Engineer: The target is the osmotically inducible protein OsmC from Flavobacteriales: MGKAGFGQKIKKNIFIAMQVKLTHKKEFHSSISNGRGHSISIDNNTDVNSKGPSPMELVLMGVAGCSSIGIVRILKQQKTYFNNLEIIVDGKTKNSHPKIFTEIHAKVYVSGDVDSKKFYRAVDLTFKKYCSVSLTFSESTKIFYYVFVNNKQIFN

The starting nanobody, numbered sequentially along its chain like the target, is: QVQLVESGGGLVQPGGSLRLSCAASGSTISFSDMGWYRQAPGKQRELVAHILYNDSTNYADSVKGRFTISRDNAKNTVYLQMNSLKPEDTAVYYCNEVELAPYDRDGKPVPSYTSWGQGTQVTVSS

Modelled complex:
């Protein structure tokens, strides 16, 4: 098999894999859509009158969503059934501006007749290899996880 | 960063009641696992009760049936209702997140650090 060298023609791909559009509404409220029929509201403030989560909360929502998809995919491959899966994601920021996340902590809770070792492995593989959102931040933000089966923390 | 302030302690006779409050500010504790701890003179701090993010509760055997932990998310506050108090309940009571040991992204256990507030003194004496 030959190796690629200088001058090999490379097929250019201009396809954009993901896009979102923000439409400003009022003050700090905006709507963001993905062009596939989904939209969310965002706002800069977290009081009862805000129209949506803050941008920093969207990062945490992305970690929770991405990790849940990874965990569920692995549990399906294991043929492991569960009653409920919940993930609590905490973000810790610098005290000074810009207040970026320095740590993200994911507490993963499963209920049901779930084998603890299989569940731990599903969570560990997710955060080590398959949660692309958390891995996208891993150079600047420390990622931690915790594993619970039926309200009890388990360990490997 | 969340700040936790304990209050509601005091001097009470045996058999009396007190309600401790743990008010959080700086962030919501609605999804947090919270606990009450106590430290009597000359003893190590011990977990008295905890309430998980889903409101599941657990109690030390020494207080079971007498103490009730609860959460009011609208007030961002955790409570400890203490009934049928005994002299053995005399201690400084502390509120905190439940102490847990995280794993880093590589699956390695990491030491965690816990800071404690000043607490609230409960004294049960005749």
């Amino acid at each position: 098999m030959g190796k690629a060298g200088f001058g090999q023609k490379i097929k250019k791909n201009i396809f954009i894999a993901m896009q979102v559009k923000l439409t400003h509404k009022k003050e700090f409220h905006s709507s963001i859509s993905n062009g596939r029929g989904h939209s969310i509201s965002i706002d800069n403030n977290t009081d009862v009158n805000s129209k949506g989560p803050s941008p920093m909360e969207l990062v945490l929502m992305g970690v929770a969503g991405c990790s849940s998809i990874g965990i569920v995919r692995i549990l399906k491959q294991q043929k492991t059934y569960f009653n409920n899966l919940e993930i609590i994601v905490d973000g810790k920021t610098k005290n000074s501006h810009p207040k970026i996340f320095t740590e993200i902590h994911a507490k993963v809770y499963v209920s049901g007749d779930v084998d603890s070792k299989k569940f731990y492995r599903a969570v560990d593989l997710t955060f080590k290899k398959y949660c692309s959102v958390s891995l996208t931040f891993s150079e600047s933000t420390k990622i931690f996880y915790y594993v619970f089966v039926n309200n009890k923390q388990i360990f490997n | 960063q969340v700040q936790l302030v304990e209050s509601g302690g005091g001097l009470v006779q045996p058999g009396g009641s007190l309600r401790l409050s743990c008010a959080a500010s700086g962030s919501t504790i609605s999804f947090s696992d919270m606990g009450w701890y106590r430290q009597a003179p000359g003893k190590q701090r011990e977990l008295v009760a905890h309430i998980l993010y889903n409101d599941s509760t657990n109690y030390a055997d020494s207080v079971k049936g007498r103490f009730t932990i609860s959460r009011d998310n609208a007030k961002n506050t955790v409570y400890l209702q203490m009934n049928s108090l005994k002299p053995e309940d005399t201690a400084v009571y502390y509120c905190n997140e439940v102490e847990l040991a995280p794993y880093d992204r590589d699956g390695k256990p990491v030491p965690s650090y816990t800071s404690w507030g000043q607490g609230t003194q409960v004294t049960v004496s005749s």

Analyst: Every structure and outcome here is a computational prediction, not an experimental measurement.

Engineer: What does Y103L+R105I do in the binder's CDR3?

Analyst: It is expected to hurt. Leucine keeps Tyr103's contacts with the target's Tyr120 and Tyr145, including the backbone pairing with Tyr145, but loses Phe155 and a hydrogen bond to the Asn156 backbone. Isoleucine still touches the target's Ile143 but gives up Arg105's backbone bond to it and its reach to helical Leu135 and Ser138. Binder Ala101 picks up Phe155, yet the shorter side chains probably cover too little surface.

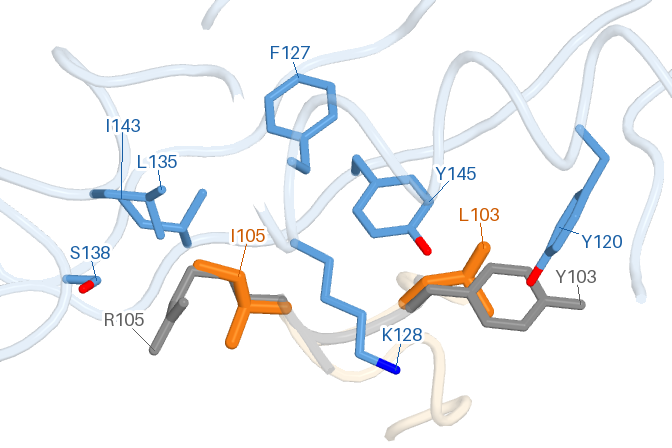
Y103L+R105I near target Tyr120, Leu135, Ile143 and Tyr145, with old side chains gray, new ones orange and target residues blue. The close-ups each come from a single predicted structure, whose polar contacts are dashed; the text follows the consensus of the predictions, so the two can differ.

Engineer: How about D33Y+Y53V, in CDR1 and CDR2?

Analyst: Predicted affinity decreases sharply, and the nanobody cannot be placed reliably. In the parent sequence, Asp33 hydrogen-bonds to the target's Tyr109, while Tyr53 lies against the strand residues Glu86, Ile88 and Tyr109 and hydrogen-bonds to Glu86. Either substitution could disrupt that patch.

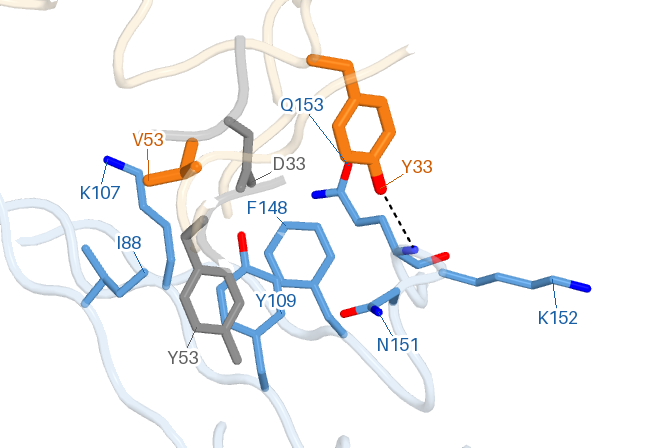
D33Y+Y53V, with target Ile88, Lys107, Tyr109 and Phe148.

Engineer: What happens with L100I in CDR3?

Analyst: It is predicted to impair binding. Both side chains touch the target's Lys107, Tyr146, Phe148 and Gln153. Elsewhere, binder Asp104 leaves target Phe144, and binder Asp106 gains a backbone hydrogen bond to target Lys128. Branching closer to the backbone may nudge the loop, but the contacts offer no clear explanation.

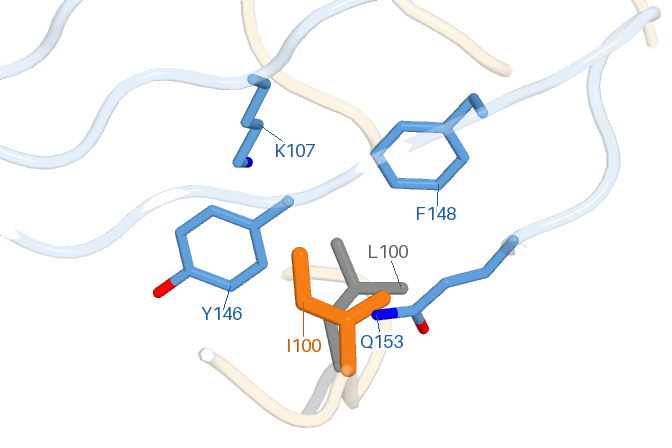
L100I among target Lys107, Tyr146, Phe148 and Gln153.

Engineer: And Y103F on its own?

Analyst: This is expected to reduce affinity. The ring still meets the target's Tyr120, Tyr145 and Phe155, and the backbone pairing survives, but the hydrogen bond to the Asn156 backbone goes with the hydroxyl. A new contact between binder Ser56 and target Asn151 does not make up for it. Leucine lacks that bond too, suggesting that this aromatic site also wants a polar tip.

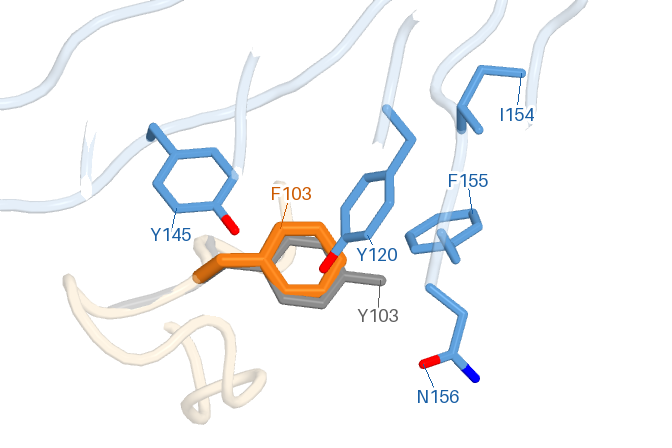
Y103F beside target Tyr120, Tyr145, Phe155 and Asn156.

Engineer: What comes of P102G+V110G, both in CDR3?

Analyst: Predicted affinity increases, and this candidate becomes the parent sequence. Pro102 rests on the target's Phe144 and Tyr146, and Val110 on Phe144, whereas Gly102 only grazes Tyr145 and Tyr146, and Gly110 just brushes Phe144. Binder Arg105 trades its contact with target Ser138 for a hydrogen bond to the Ser134 backbone. Lost packing hardly explains a gain, though a more flexible loop might settle better against the strand.

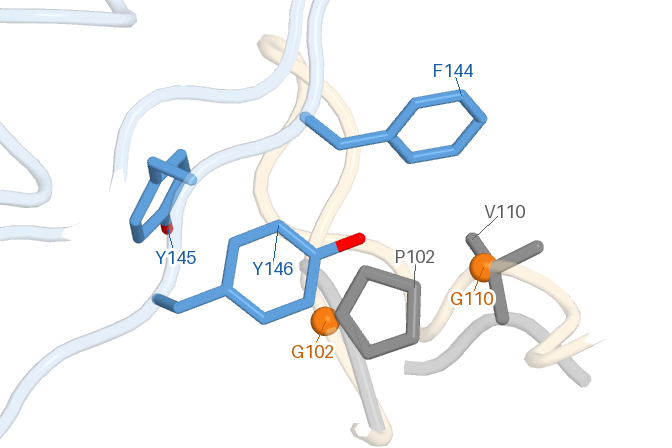
P102G+V110G over target Phe144, Tyr145 and Tyr146.

Engineer: How does F31S+D106P fare?

Analyst: It is expected to hurt badly, and no dependable binding arrangement emerges. Phe31 in CDR1 covers the target's Ile88, a hydrophobic contact that serine is poorly suited to replace. Asp106 has no stable partner on the target, but proline could restrict the shape of CDR3. Their effects cannot be separated.

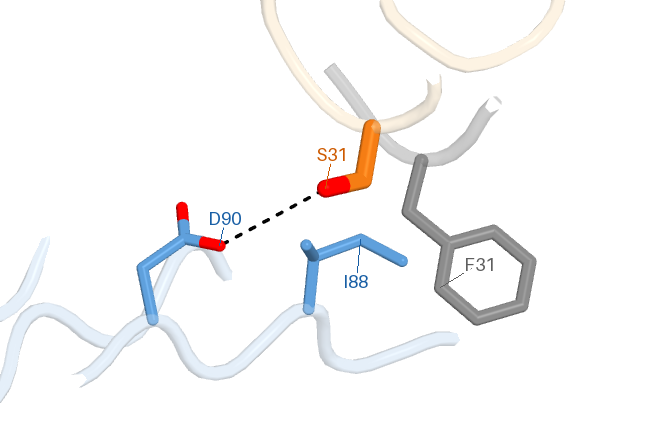
F31S, with target Ile88 and Asp90.

Engineer: What about P109L in CDR3?

Analyst: The substitution is expected to enhance affinity, so it carries forward. The binder's Pro109 makes no lasting contact, whereas leucine reaches Phe155 in a loop near the target's C-terminus. Binder Tyr103 also regains contact with that ring, and Arg105 returns to target Ser138 while releasing Ser134. The likely benefit is a small hydrophobic cluster around Phe155.

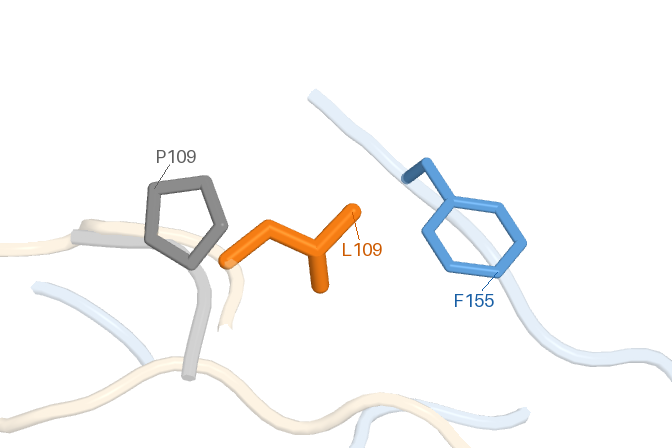
P109L next to target Phe155.

Engineer: What is the result of G110V+Y113S in the same loop?

Analyst: Together they are predicted to improve binding, and both enter the parent sequence. Valine restores the contact with the target's Phe144 that glycine cannot sustain, a natural pairing of nonpolar groups. Neither tyrosine nor serine at binder position 113 engages the target steadily. The recovered packing is a plausible cause, although an indirect effect of Ser113 is possible.

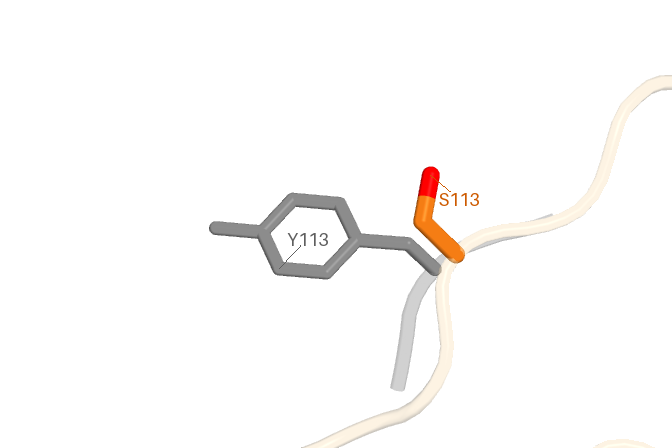
Y113S, with no target residue near enough to draw.

Engineer: How does Y53I+R105Y compare?

Analyst: Predicted affinity falls steeply, leaving no trustworthy model of the complex. Isoleucine cannot supply Tyr53's hydrogen bond to the target's Glu86 or its flat ring against Ile88 and Tyr109. Arg105, which now leans on target Leu135, is exchanged for a stiffer, uncharged side chain. Both candidates with a branched aliphatic residue at 53 fare poorly in the predictions, but each carries another substitution.

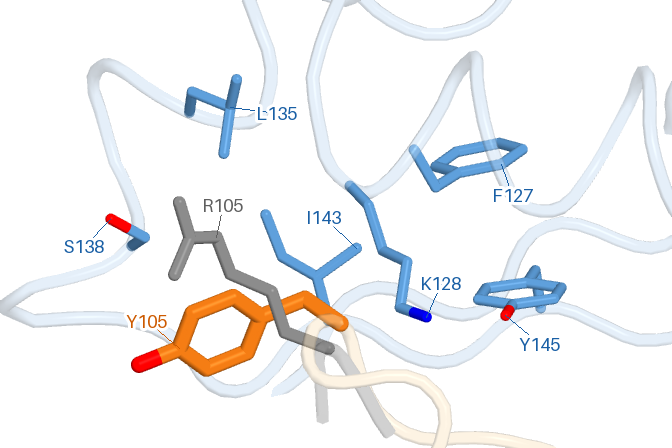
R105Y near target Phe127, Leu135, Ser138 and Ile143.

Engineer: What does D33E do in CDR1?

Analyst: It is expected to reduce affinity greatly. Glutamate keeps the charge but loses the hydrogen bond to the target's Tyr109, and the nanobody shifts. Its Phe31 moves from target Ile88 to Asp90 and His105, and its Ser30 forms a backbone hydrogen bond to Lys107. Binder Leu52 also leaves target Asn151, and Tyr53 loses its bond to Glu86. Even an extra methylene seems too much here.

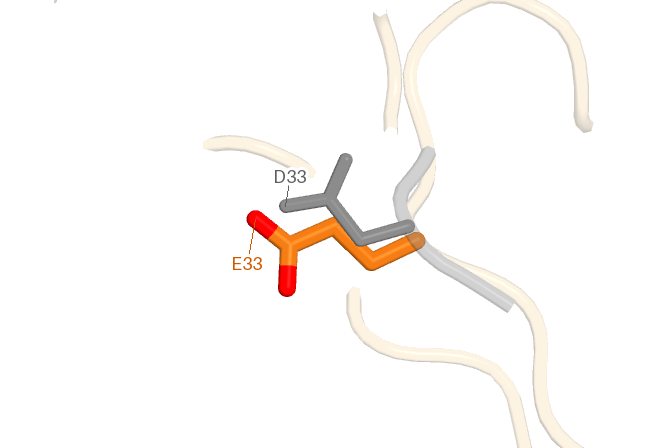
D33E, with the old binder laid onto the new pose and no target residue close enough to show.

Engineer: And R105P+L109H in CDR3?

Analyst: That pair is predicted to impair binding. Proline gives up Arg105's contact with the target's Leu135, and the more polar histidine does not hold Phe155 as leucine does. Binder Tyr103 also loses target Tyr120 and its bond to the Asn156 backbone, so the loop's hold appears to loosen beyond the substituted positions.

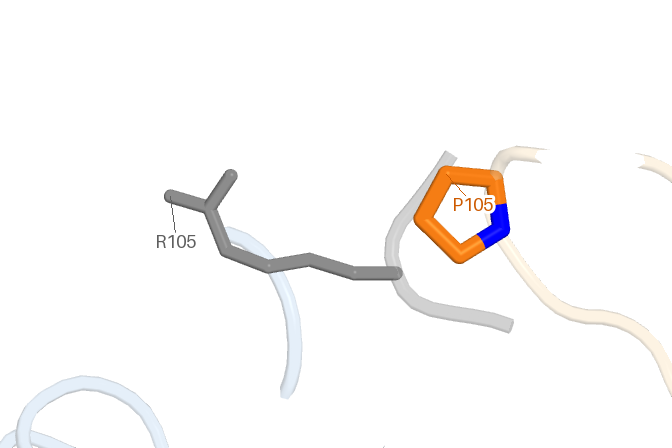
R105P, with the old binder superimposed on the new pose and no target residue within drawing range.

Engineer: What is the outlook for D33W?

Analyst: A large decrease in affinity is predicted, with no reliable placement of the binder. The bulky indole replaces the small carboxylate that bonds to the target's Tyr109. Taken with glutamate, and less directly with tyrosine, this suggests that the position needs a short hydrogen-bond acceptor.

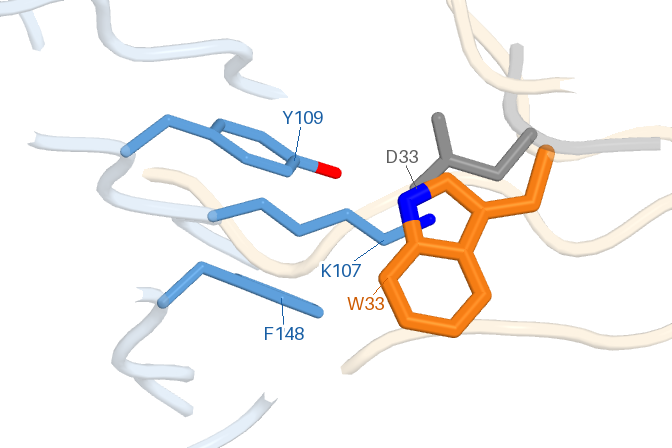
D33W laid onto the parent sequence's pose, beside target Lys107, Tyr109 and Phe148.

Engineer: Where does D104E+L109Y lead?

Analyst: It is expected to hurt considerably. The new CDR3 side chains keep their predecessors' partners, with Glu104 on the target's Phe144 and the tyrosine on Phe155, but the whole binder shifts. Its Ser30 and Phe31 take up the contacts seen with D33E, while Phe31, Asp33 and Leu52 let go of target Ile88, Tyr109 and Asn151, respectively. Added bulk in CDR3 may displace the other loops, though neither substitution can be singled out.

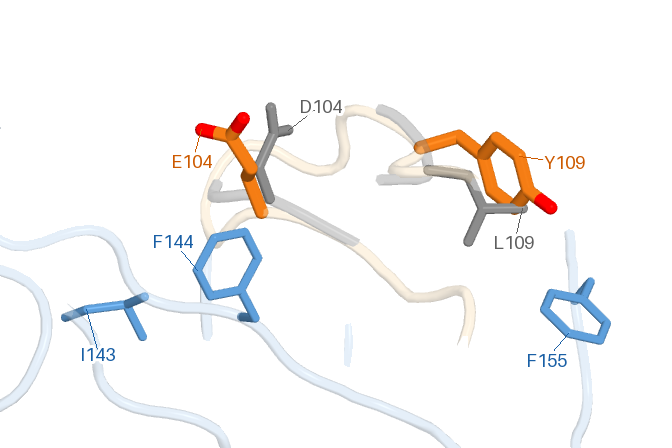
D104E+L109Y by target Ile143, Phe144 and Phe155.

Engineer: What about S30R+D55G, in CDR1 and CDR2?

Analyst: Predicted affinity is essentially unchanged, and the parent sequence stays. Neither position touches the target consistently, before or after, which probably explains why the shift toward positive charge matters so little.

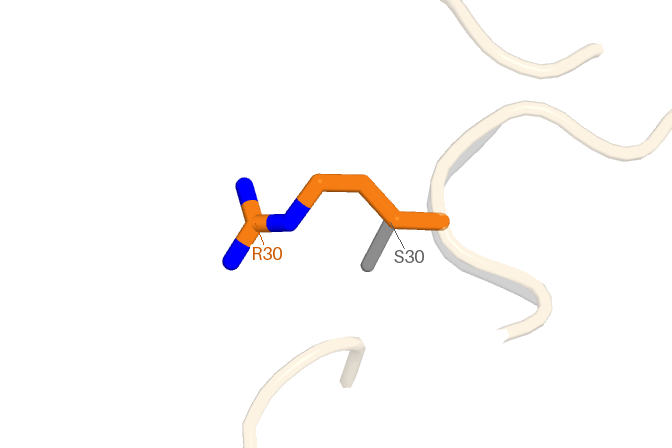
S30R, with no target residue close enough to draw.

Engineer: How does N54Y+L109M turn out?

Analyst: It is predicted to impair binding severely. In CDR2, tyrosine keeps Asn54's hydrogen bond to the target's Asn151 and also lies against it, while binder Leu52 loses contact there. Methionine still reaches target Phe155, and binder Arg105 recovers its backbone pairing with Ile143. Crowding around Asn151 is conceivable, but these contacts do not account for so large a drop.

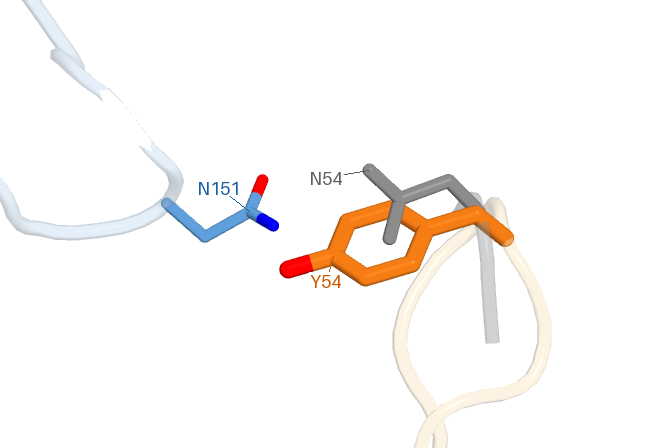
N54Y beside target Asn151.

Engineer: And D104N+S113V in CDR3?

Analyst: These are expected to make no real difference, so neither is kept. Asparagine sits against the target's Phe144 as aspartate does, suggesting that the charge is dispensable. Val113 only skims target Lys92, where serine has no regular contact.

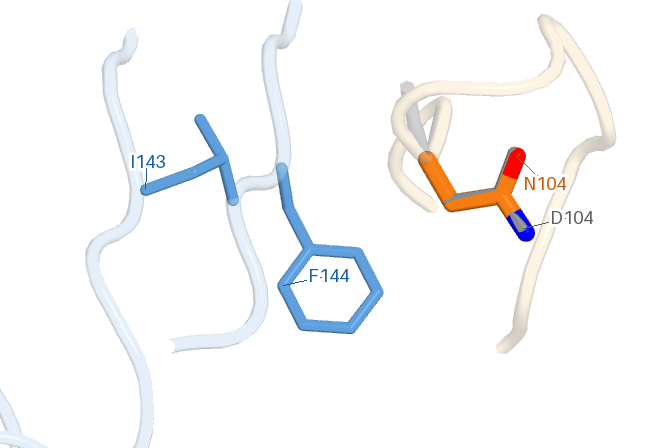
D104N near target Ile143 and Phe144.

Engineer: Which design comes out best overall?

Analyst: The one carrying P102G+P109L+Y113S, with position 110 back at its original valine. Its interface is modelled with confidence, and its predicted binding is far better than the starting nanobody's: QVQLVESGGGLVQPGGSLRLSCAASGSTISFSDMGWYRQAPGKQRELVAHILYNDSTNYADSVKGRFTISRDNAKNTVYLQMNSLKPEDTAVYYCNEVELAGYDRDGKLVPSSTSWGQGTQVTVSS

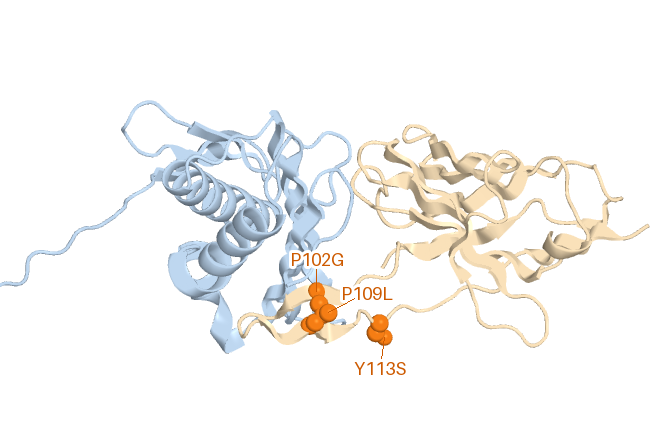
The whole final complex, with the target pale blue, the binder pale orange and side chains that differ from the start as orange spheres.

Engineer: What does this target want from a binder?

Analyst: The predictions favor a CDR3 that pairs backbone to backbone with the target's Tyr145 and covers the surrounding aromatics. Binder position 103 wants tyrosine, with its ring against Tyr120, Tyr145 and Phe155 and its hydroxyl toward Asn156. Leucine suits binder position 109, against Phe155, and is preferred to isoleucine at 100, against Lys107, Tyr146 and Phe148. The best design also has Val110 and a short polar residue at 104 on target Phe144, Arg105 reaching target Leu135, and Gly102 and Ser113, though none of these is tested alone.

In the other loops, the clearest preference is for Asp33 bonding to the target's Tyr109. Evidence from paired substitutions also favors keeping Phe31 on target Ile88, Tyr53 across Glu86, Ile88 and Tyr109, and Asn54 beside Leu52 at target Asn151. Binder positions 30, 55 and 113 look tolerant. The predictions argue against enlarging residue 33, removing the hydroxyl at 103, or assuming that a similar side chain is a safe replacement at a contact position.